# Fitting a minibinder to a DUF985 domain-containing protein

This site on a DUF985 domain-containing protein from Gammaproteobacteria mixes charged side chains, nonpolar groups and exposed loop backbone. A binder has to cover the greasy parts while finding partners for the polar groups it takes away from water.

Target sequence: MLENEEVDKLIKQLNLFPHEEGGYFRQTYKSQDTVQTERENNGGVRRFATSIYYMLTENSPIGFFHKNLSPILHFYHSGGPLTYRFIHPDGSIEEHILGPDLESGHKLQLVAPGGVWKSSELKQGYNYGLVSEVVLPGWEQFDRVLAPYHDLLSLYPEHDEWLRRFSYGA

Starting minibinder, 65 residues: SAREYYESVKDKLKPRERVMAEALLEGDEDRFMAAKFPPGNPPNGFTPEERKILFRKGLEELEER

The two are predicted to dock like this:
Amino acid sequence: MLENEEVDKLIKQLNLFPHEEGGYFRQTYKSQDTVQTERENNGGVRRFATSIYYMLTENSPIGFFHKNLSPILHFYHSGGPLTYRFIHPDGSIEEHILGPDLESGHKLQLVAPGGVWKSSELKQGYNYGLVSEVVLPGWEQFDRVLAPYHDLLSLYPEHDEWLRRFSYGA
Amino acid sequence: SAREYYESVKDKLKPRERVMAEALLEGDEDRFMAAKFPPGNPPNGFTPEERKILFRKGLEELEER
Repeated sequence: MLENEEVDKLIKQLNLFPHEEGGYFRQTYKSQDTVQTERENNGGVRRFATSIYYMLTENSPIGFFHKNLSPILHFYHSGGPLTYRFIHPDGSIEEHILGPDLESGHKLQLVAPGGVWKSSELKQGYNYGLVSEVVLPGWEQFDRVLAPYHDLLSLYPEHDEWLRRFSYGA
Repeated sequence: SAREYYESVKDKLKPRERVMAEALLEGDEDRFMAAKFPPGNPPNGFTPEERKILFRKGLEELEER
């Protein structure tokens, strides 16, 4: 049992698997139609859209910094709030909370632009946080970069506090 | 020098580390990035500026040894 009983039950009910970035996921949709892009790999062909469930847990509370070519729409479902942190190519940063408490400034939906480094964090004290992510054009492994702390620090030395906390290999 | 250091330690480096060091010494950015990030994490997902920064830092680290 990798998690507490409640979370393990949810993992089984939703058929989730550990994610390389941290947390758990499962693909829920992959469009039949495709679009031609200027991207490398697969002749530039991509699905119109793909979607996943994504869940952070007390025992895997961080989605480590990674970058996708496509923008990603995030949709809050249940559990604790999730803090999303973006580092843009110019080094500017954003912080957003996906969660249920609108009076506290939580968002129910969040768009991560393509080309940003993104991390996520489950608020301490919660067993899990569950979202859906929709990627447009659809997600492919070769469109995602996962880089360790020391490489990210070389790229964005001014953000060492975030990078130390939310990058793998720190 | 970076070349002299590399020659003195190359037998102790892992194969991937040797490819990376050779690429740095030869100015071969593409080969460096390909060796640094194995097939499950594509090197072409970095912007040109990111690639330049990572290459420069790799060479600086090699030169400092």

All structures here are computed, and every verdict on binding is a prediction drawn from the modelled interface, with nothing measured.

At the start, the binder's Lys36 in helix 3 forms a salt bridge with target Asp151. The following loop, including binder Gly40, Asn41, Pro42, Gly45 and Phe46, meets target Lys67, Trp117 and the stretch from Gln141 to Leu146. Binder helix 4 supplies Glu50, Ile53, Leu54 and Lys57. This is the first working design, meaning the best so far, from which each new candidate is made.

## 1. Candidate G40E/E50Y

With G40E/E50Y, predicted affinity is far lower. Binder Gly40 had a backbone hydrogen bond to target Gln141, while binder Glu50 paired with target Lys67, hydrogen-bonded to Trp117 and lay against Leu155. The candidate cannot be placed reliably on the target, so its new contacts are unknown. Tyrosine cannot supply the salt bridge, which is a plausible cause, but the added loop charge may also matter. Neither edit is kept.

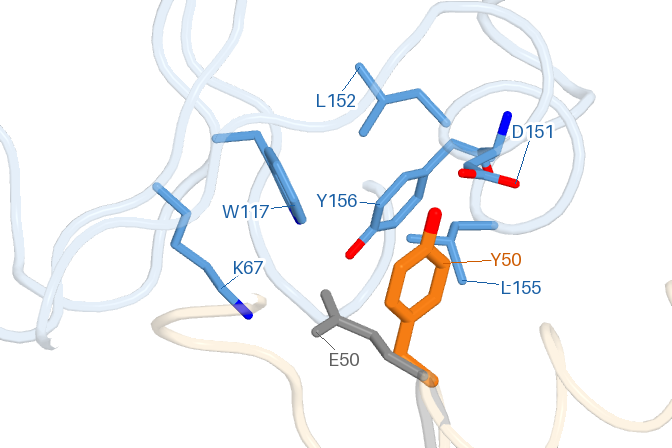
E50Y laid onto the earlier pose near target Lys67, Trp117 and Leu155, with the old side chain gray, the new one orange and target residues blue. The close-ups each come from a single predicted structure, whose polar contacts are dashed; the discussion ignores those that don't recur across predictions.

## 2. Candidate G40S

G40S alone gives higher predicted affinity. Ser40 in the binder loop keeps the backbone hydrogen bond to target Gln141, and binder Asn41 loses its contact with target Val145. These contacts do not explain the gain, although serine is less flexible than glycine and might steady the loop. The candidate becomes the working design.

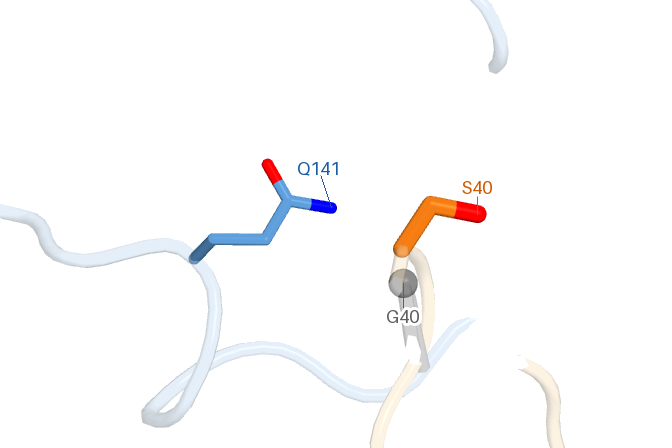
G40S beside target Gln141.

## 3. Candidate P43F/I53T

Predicted affinity is much lower for P43F/I53T. Binder Pro43 had no consistent target partner, whereas Ile53 in helix 4 rested against target Ser154 and Leu155. No dependable bound arrangement emerges. Removing proline could loosen the loop, and threonine offers the target's leucine less nonpolar surface, but the two effects cannot be separated.

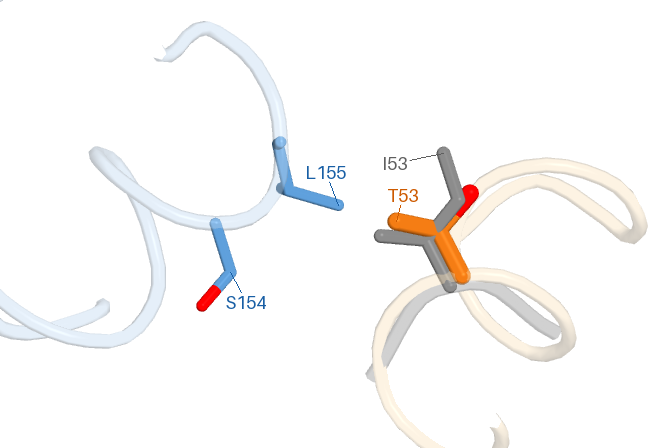
I53T with target Ser154 and Leu155.

## 4. Candidate E50G/L54I/E61L

The helix 4 edits E50G/L54I/E61L leave predicted affinity far lower. Besides Glu50 and its polar network, they replace binder Leu54, which lay against target Asp151 and Leu155, and binder Glu61, which hydrogen-bonded to target His150. The new interface is too uncertain to read. Glycine and leucine cannot make the glutamates' side-chain bonds, and glycine may also weaken the helix.

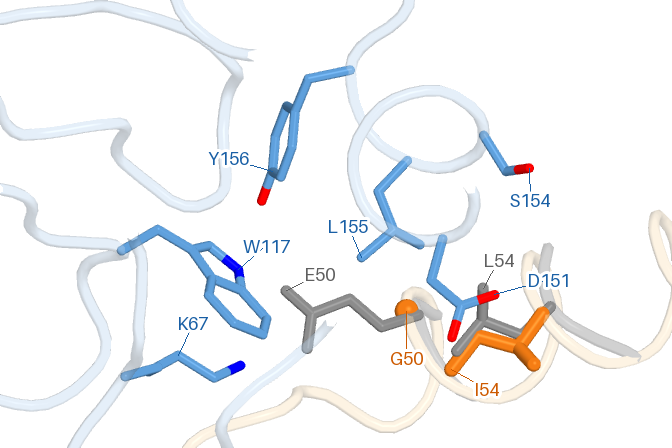
E50G/L54I overlaid on the earlier pose, with target Lys67, Trp117, Asp151 and Leu155.

## 5. Candidate K36A/F46Q/K57R

K36A/F46Q/K57R comes out with much lower predicted affinity, and its placement is unresolved. Alanine cannot keep binder Lys36's salt bridge to target Asp151. Glutamine puts a polar amide where binder Phe46 met target Trp117 and Val145. Arginine preserves the charge of binder Lys57, which touched target Ser154. The first two edits look more disruptive chemically, though none is tested alone.

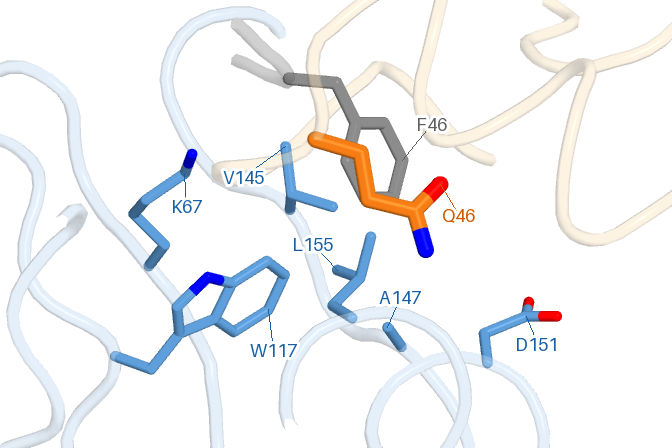
F46Q superimposed on the earlier pose, among target Lys67, Trp117, Val145 and Ala147.

## 6. Candidate P42N/K57E

For P42N/K57E, predicted affinity is far lower. Binder Asn42 retains proline's contact with target Phe142 and adds a hydrogen bond to its backbone, while binder Glu57 still touches target Ser154. Elsewhere, binder Phe37 reaches target Ala147, and binder Asn44 loses a hydrogen bond to target Asn41.

The contacts hardly account for so large a drop. Lost proline rigidity or a new negative charge in the neighbourhood of target Asp151 could contribute. An extra hydrogen bond is no guarantee of improvement, and the working design still carries only G40S.

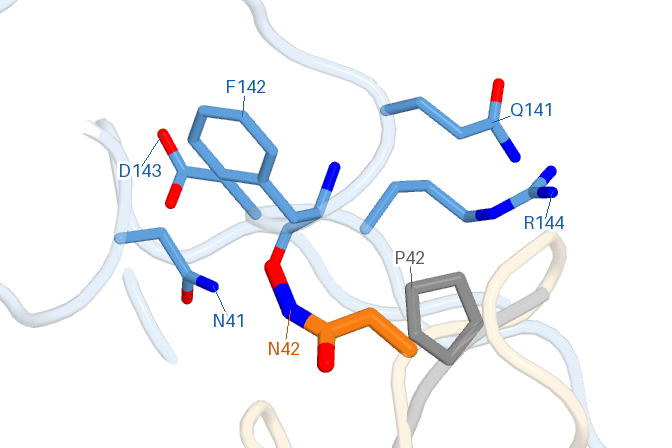
P42N with target Asn41, Gln141, Phe142, Asp143 and Arg144.

## 7. Candidate M33L/G45L/K57R

Predicted affinity is higher with M33L/G45L/K57R. Binder Leu45 keeps glycine's backbone hydrogen bond to target Lys67 and adds a side chain that nestles against Leu69, Asp143, Arg144 and Val145. Binder Arg57 now hydrogen-bonds to target Ser154, while position 33 in helix 3 has no lasting target contact before or after.

The binder also shifts. Its Phe37 meets target Val145 and Ala147, and its Pro39 meets Gln141. In exchange, binder Ser40 gives up its bond to target Gln141, and binder Asn41 leaves target Leu146. Filling the space beside glycine is an attractive explanation, but the edits share the credit. All three enter the working design.

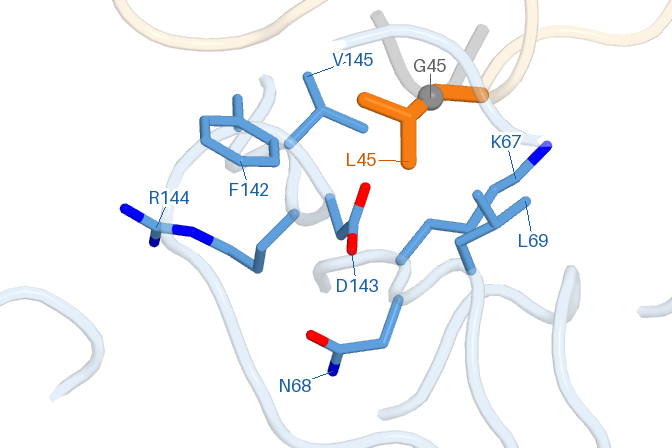
G45L amid target Lys67, Leu69, Asp143, Arg144 and Val145.

## 8. Candidate L33K/L54I/R57L

L33K/L54I/R57L sends predicted affinity far lower, with no trustworthy model of the complex. Leucine cannot make binder Arg57's hydrogen bond to target Ser154. Isoleucine branches closer to the backbone than binder Leu54 and may fit less well against target Asp151 and Leu155. Binder Leu33 had no regular target partner, so any harm from lysine there may be indirect.

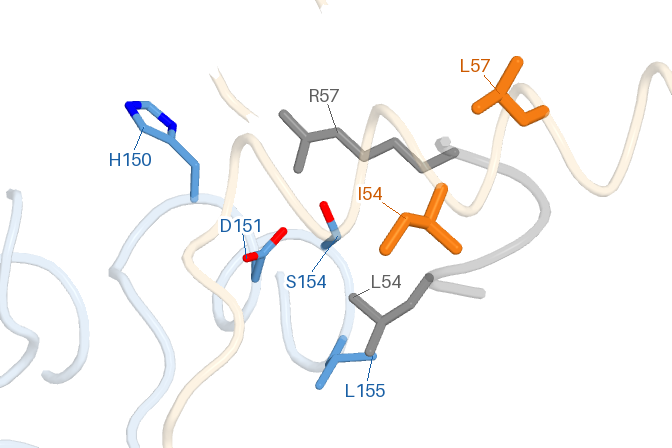
R57L/L54I placed on the earlier pose, beside target His150, Asp151, Ser154 and Leu155.

## 9. Candidate S40N/E50R

The pair S40N/E50R has much lower predicted affinity. In the working design, binder Ser40 bonds to the backbone of target Arg144 and touches Val145, and binder Glu50 has added target Tyr156 to its hydrogen-bond partners. The candidate's own geometry is uncertain. Arginine would bring a positive charge toward target Lys67, so repulsion is a reasonable suspect, though the larger residue at 40 may contribute.

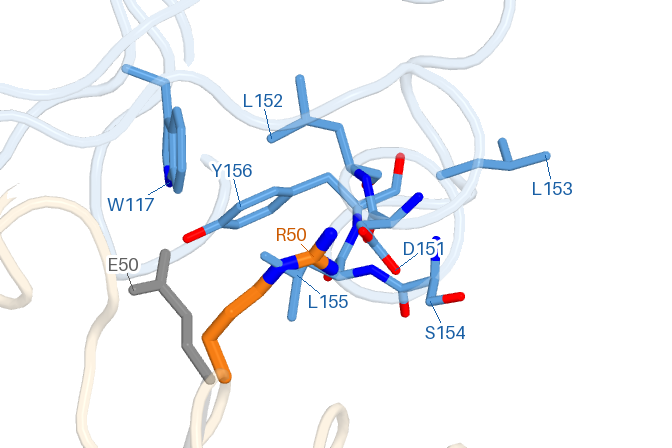
E50R laid onto the earlier pose, with target Trp117, Asp151, Leu155 and Tyr156.

## 10. Candidate P43K/F46L

With the loop edits P43K/F46L, predicted affinity moves higher. Binder Pro43 only grazed target Glu40, whereas Lys43 forms a salt bridge with it. Binder Leu46 stays against target Trp117 but lacks phenylalanine's contact with Val145. Binder Leu45 also gains target Asn68, and binder Arg57 loses its hydrogen bond to target Ser154.

The new charge pair plausibly helps, although it is not isolated. Evidently neither proline at 43 nor an aromatic ring at 46 is indispensable in the models. Both edits are carried forward.

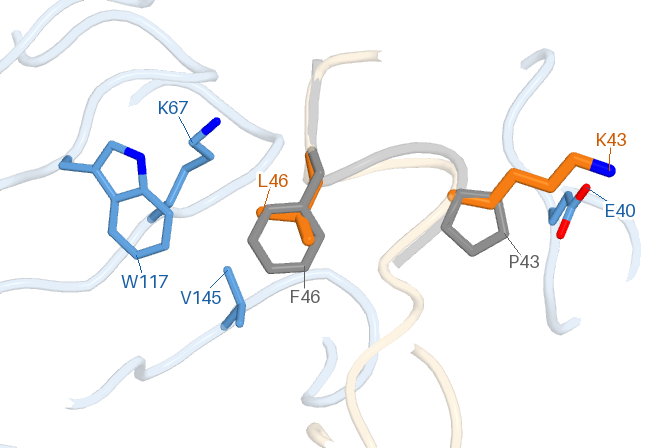
F46L/P43K with target Glu40, Lys67, Trp117 and Val145.

## 11. Candidate N41M/E50M/L54T

Predicted affinity is far lower after N41M/E50M/L54T. The binder's Asn41 had hydrogen bonds to the target's Glu40 and Asn41, plus a backbone-to-backbone bond with Phe142. Methionine is a poor substitute for either that amide or the carboxylate of binder Glu50. Threonine at 54 also offers less nonpolar surface to target Leu155. Without a credible docked structure, these remain possible causes.

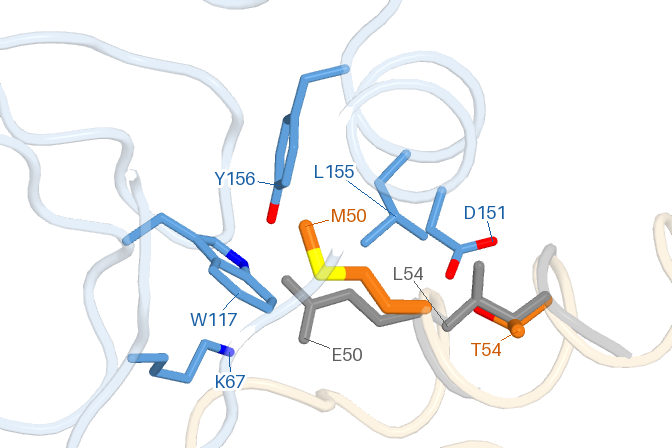
E50M/L54T overlaid on the earlier pose, near target Lys67, Trp117, Asp151, Leu155 and Tyr156.

## 12. Candidate N41L

On its own, N41L yields lower predicted affinity. Binder Leu41 leans on target Val145 and gives up the hydrogen bonds to target Glu40, Asn41 and Phe142. Its neighbours adjust too: binder Ser40 loses target Arg144 and Val145, while binder Pro42 and the Lys43 backbone gain contacts with target Glu40, and binder Leu45 settles against target Lys67.

Leucine is close to asparagine in size, so this suggests that the polar amide matters and that the added contacts do not repay its loss. The working design keeps Asn41.

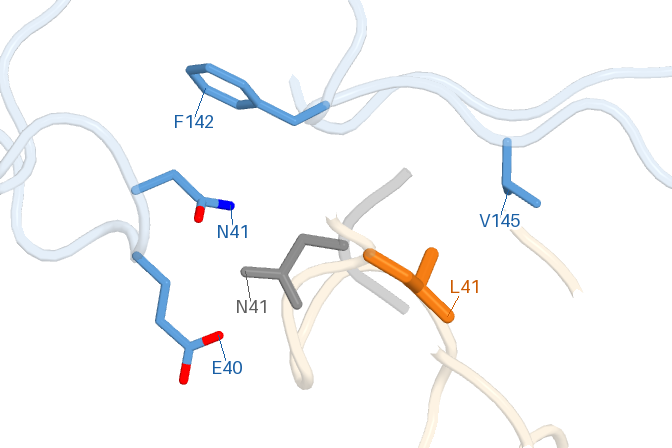
N41L beside target Glu40, Asn41, Phe142 and Val145.

## 13. Candidate N41Q/L45H/I53V

N41Q/L45H/I53V is predicted to have much lower affinity, and where it would sit is unclear. Glutamine keeps binder Asn41's amide but extends its reach, possibly past its partners. Histidine puts a flat, polar ring where binder Leu45 fitted between target Leu69 and Val145. Valine shortens the side chain facing target Ser154 and Leu155. Any of these could spoil the fit.

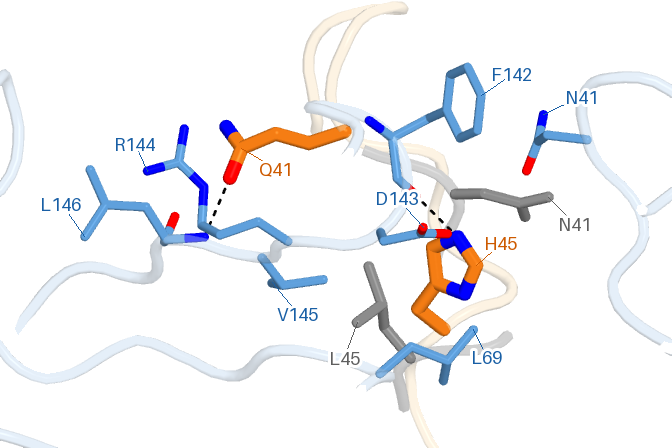
L45H/N41Q with target Asn41, Leu69, Phe142 and Val145.

## 14. Candidate N44S/L45Y

For N44S/L45Y, predicted affinity is far lower. Binder Asn44 lay against target Leu69, but serine only brushes Glu40. Binder Tyr45 keeps the backbone bond to target Lys67 and the contact with Val145, while losing Asn68, Leu69, Asp143 and Arg144. Binder Asn41 also loses its bonds to target Asn41 and Phe142, and binder Ser40 leaves target Val145. Tyrosine may be too bulky for leucine's niche, although N44S could also unsettle the loop.

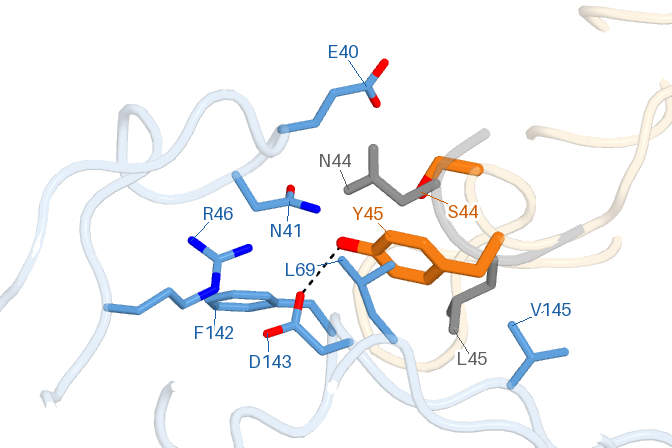
L45Y/N44S among target Glu40, Asn41, Leu69, Phe142 and Val145.

## 15. Candidate K36T/N41Q/L45K

Combining K36T/N41Q/L45K gives much lower predicted affinity and no well-defined complex. Threonine removes the charge that paired with target Asp151, and glutamine again lengthens the binder's amide side chain at 41. Lysine at 45 might seem suited to target Asp143, but it would also face Lys67, Arg144 and nonpolar Leu69. Which edit costs most is unknown.

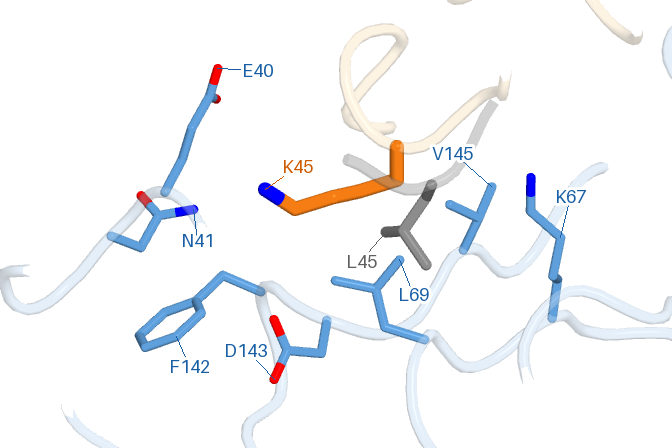
L45K with target Lys67, Leu69, Asp143 and Val145.

## 16. Candidate E50P

The single edit E50P makes predicted affinity far lower, and the binding geometry cannot be established. Proline cannot reproduce binder Glu50's salt bridge to target Lys67 or its hydrogen bonds to Trp117 and Tyr156. It may also distort helix 4, so the result shows the position's sensitivity without separating lost bonds from backbone strain. The edit is dropped.

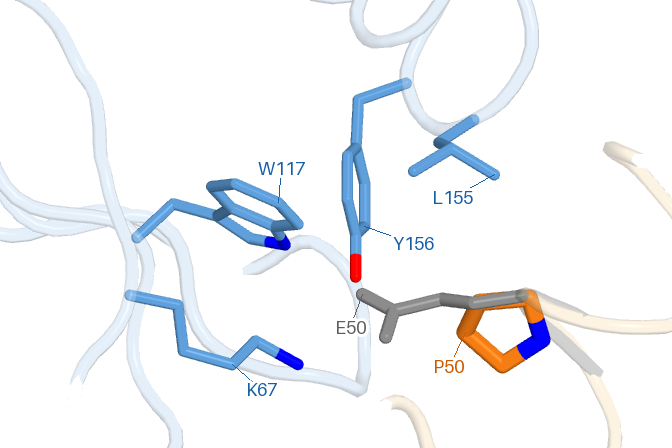
E50P superimposed on the earlier pose, with target Lys67, Trp117, Leu155 and Tyr156.

## What this target wants from a binder

The best design overall is candidate 10, which carries M33L/G40S/P43K/G45L/F46L/K57R. Its predicted affinity is far higher than that of the start, and its interface is modelled with confidence.

Final sequence: SAREYYESVKDKLKPRERVMAEALLEGDEDRFLAAKFPPSNPKNLLTPEERKILFRRGLEELEER

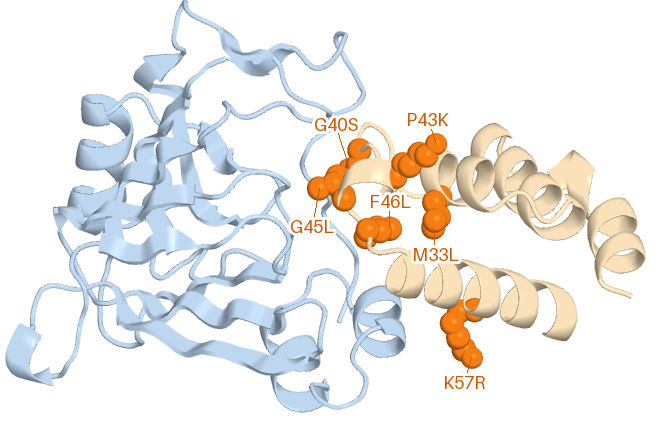
The whole final complex, with the target pale blue, the binder pale orange and side chains that differ from the start as orange spheres.

The predictions favor a binder loop with a polar stretch followed by aliphatic side chains. A small Ser40 bonds to the backbone of target Arg144, the short amide residue Asn41 engages target Glu40, Asn41 and Phe142, and a positive Lys43 pairs with target Glu40. Binder Leu45 then fills the space between target Leu69 and Val145, and binder Leu46 covers target Trp117. Binder Phe37, Pro39, Asn44 and Thr47 add surrounding contacts.

On the binder's helices, the models favor keeping positive Lys36 opposite target Asp151 and negative Glu50 opposite target Lys67, Trp117 and Tyr156. They also favor nonpolar Ile53 and Leu54 against target Leu155. Binder Leu33 and Arg57 have no steady contact in the final model, so their individual value is unproven.

The predictions argue most consistently against replacing binder Glu50, since every candidate that does so fares far worse. They also disfavor a nonpolar residue at binder position 41, rings or a positive charge at 45, and smaller or differently branched side chains at 53 and 54. Among these warnings, only N41L and E50P are tested alone, and the rest are inferred from combined edits.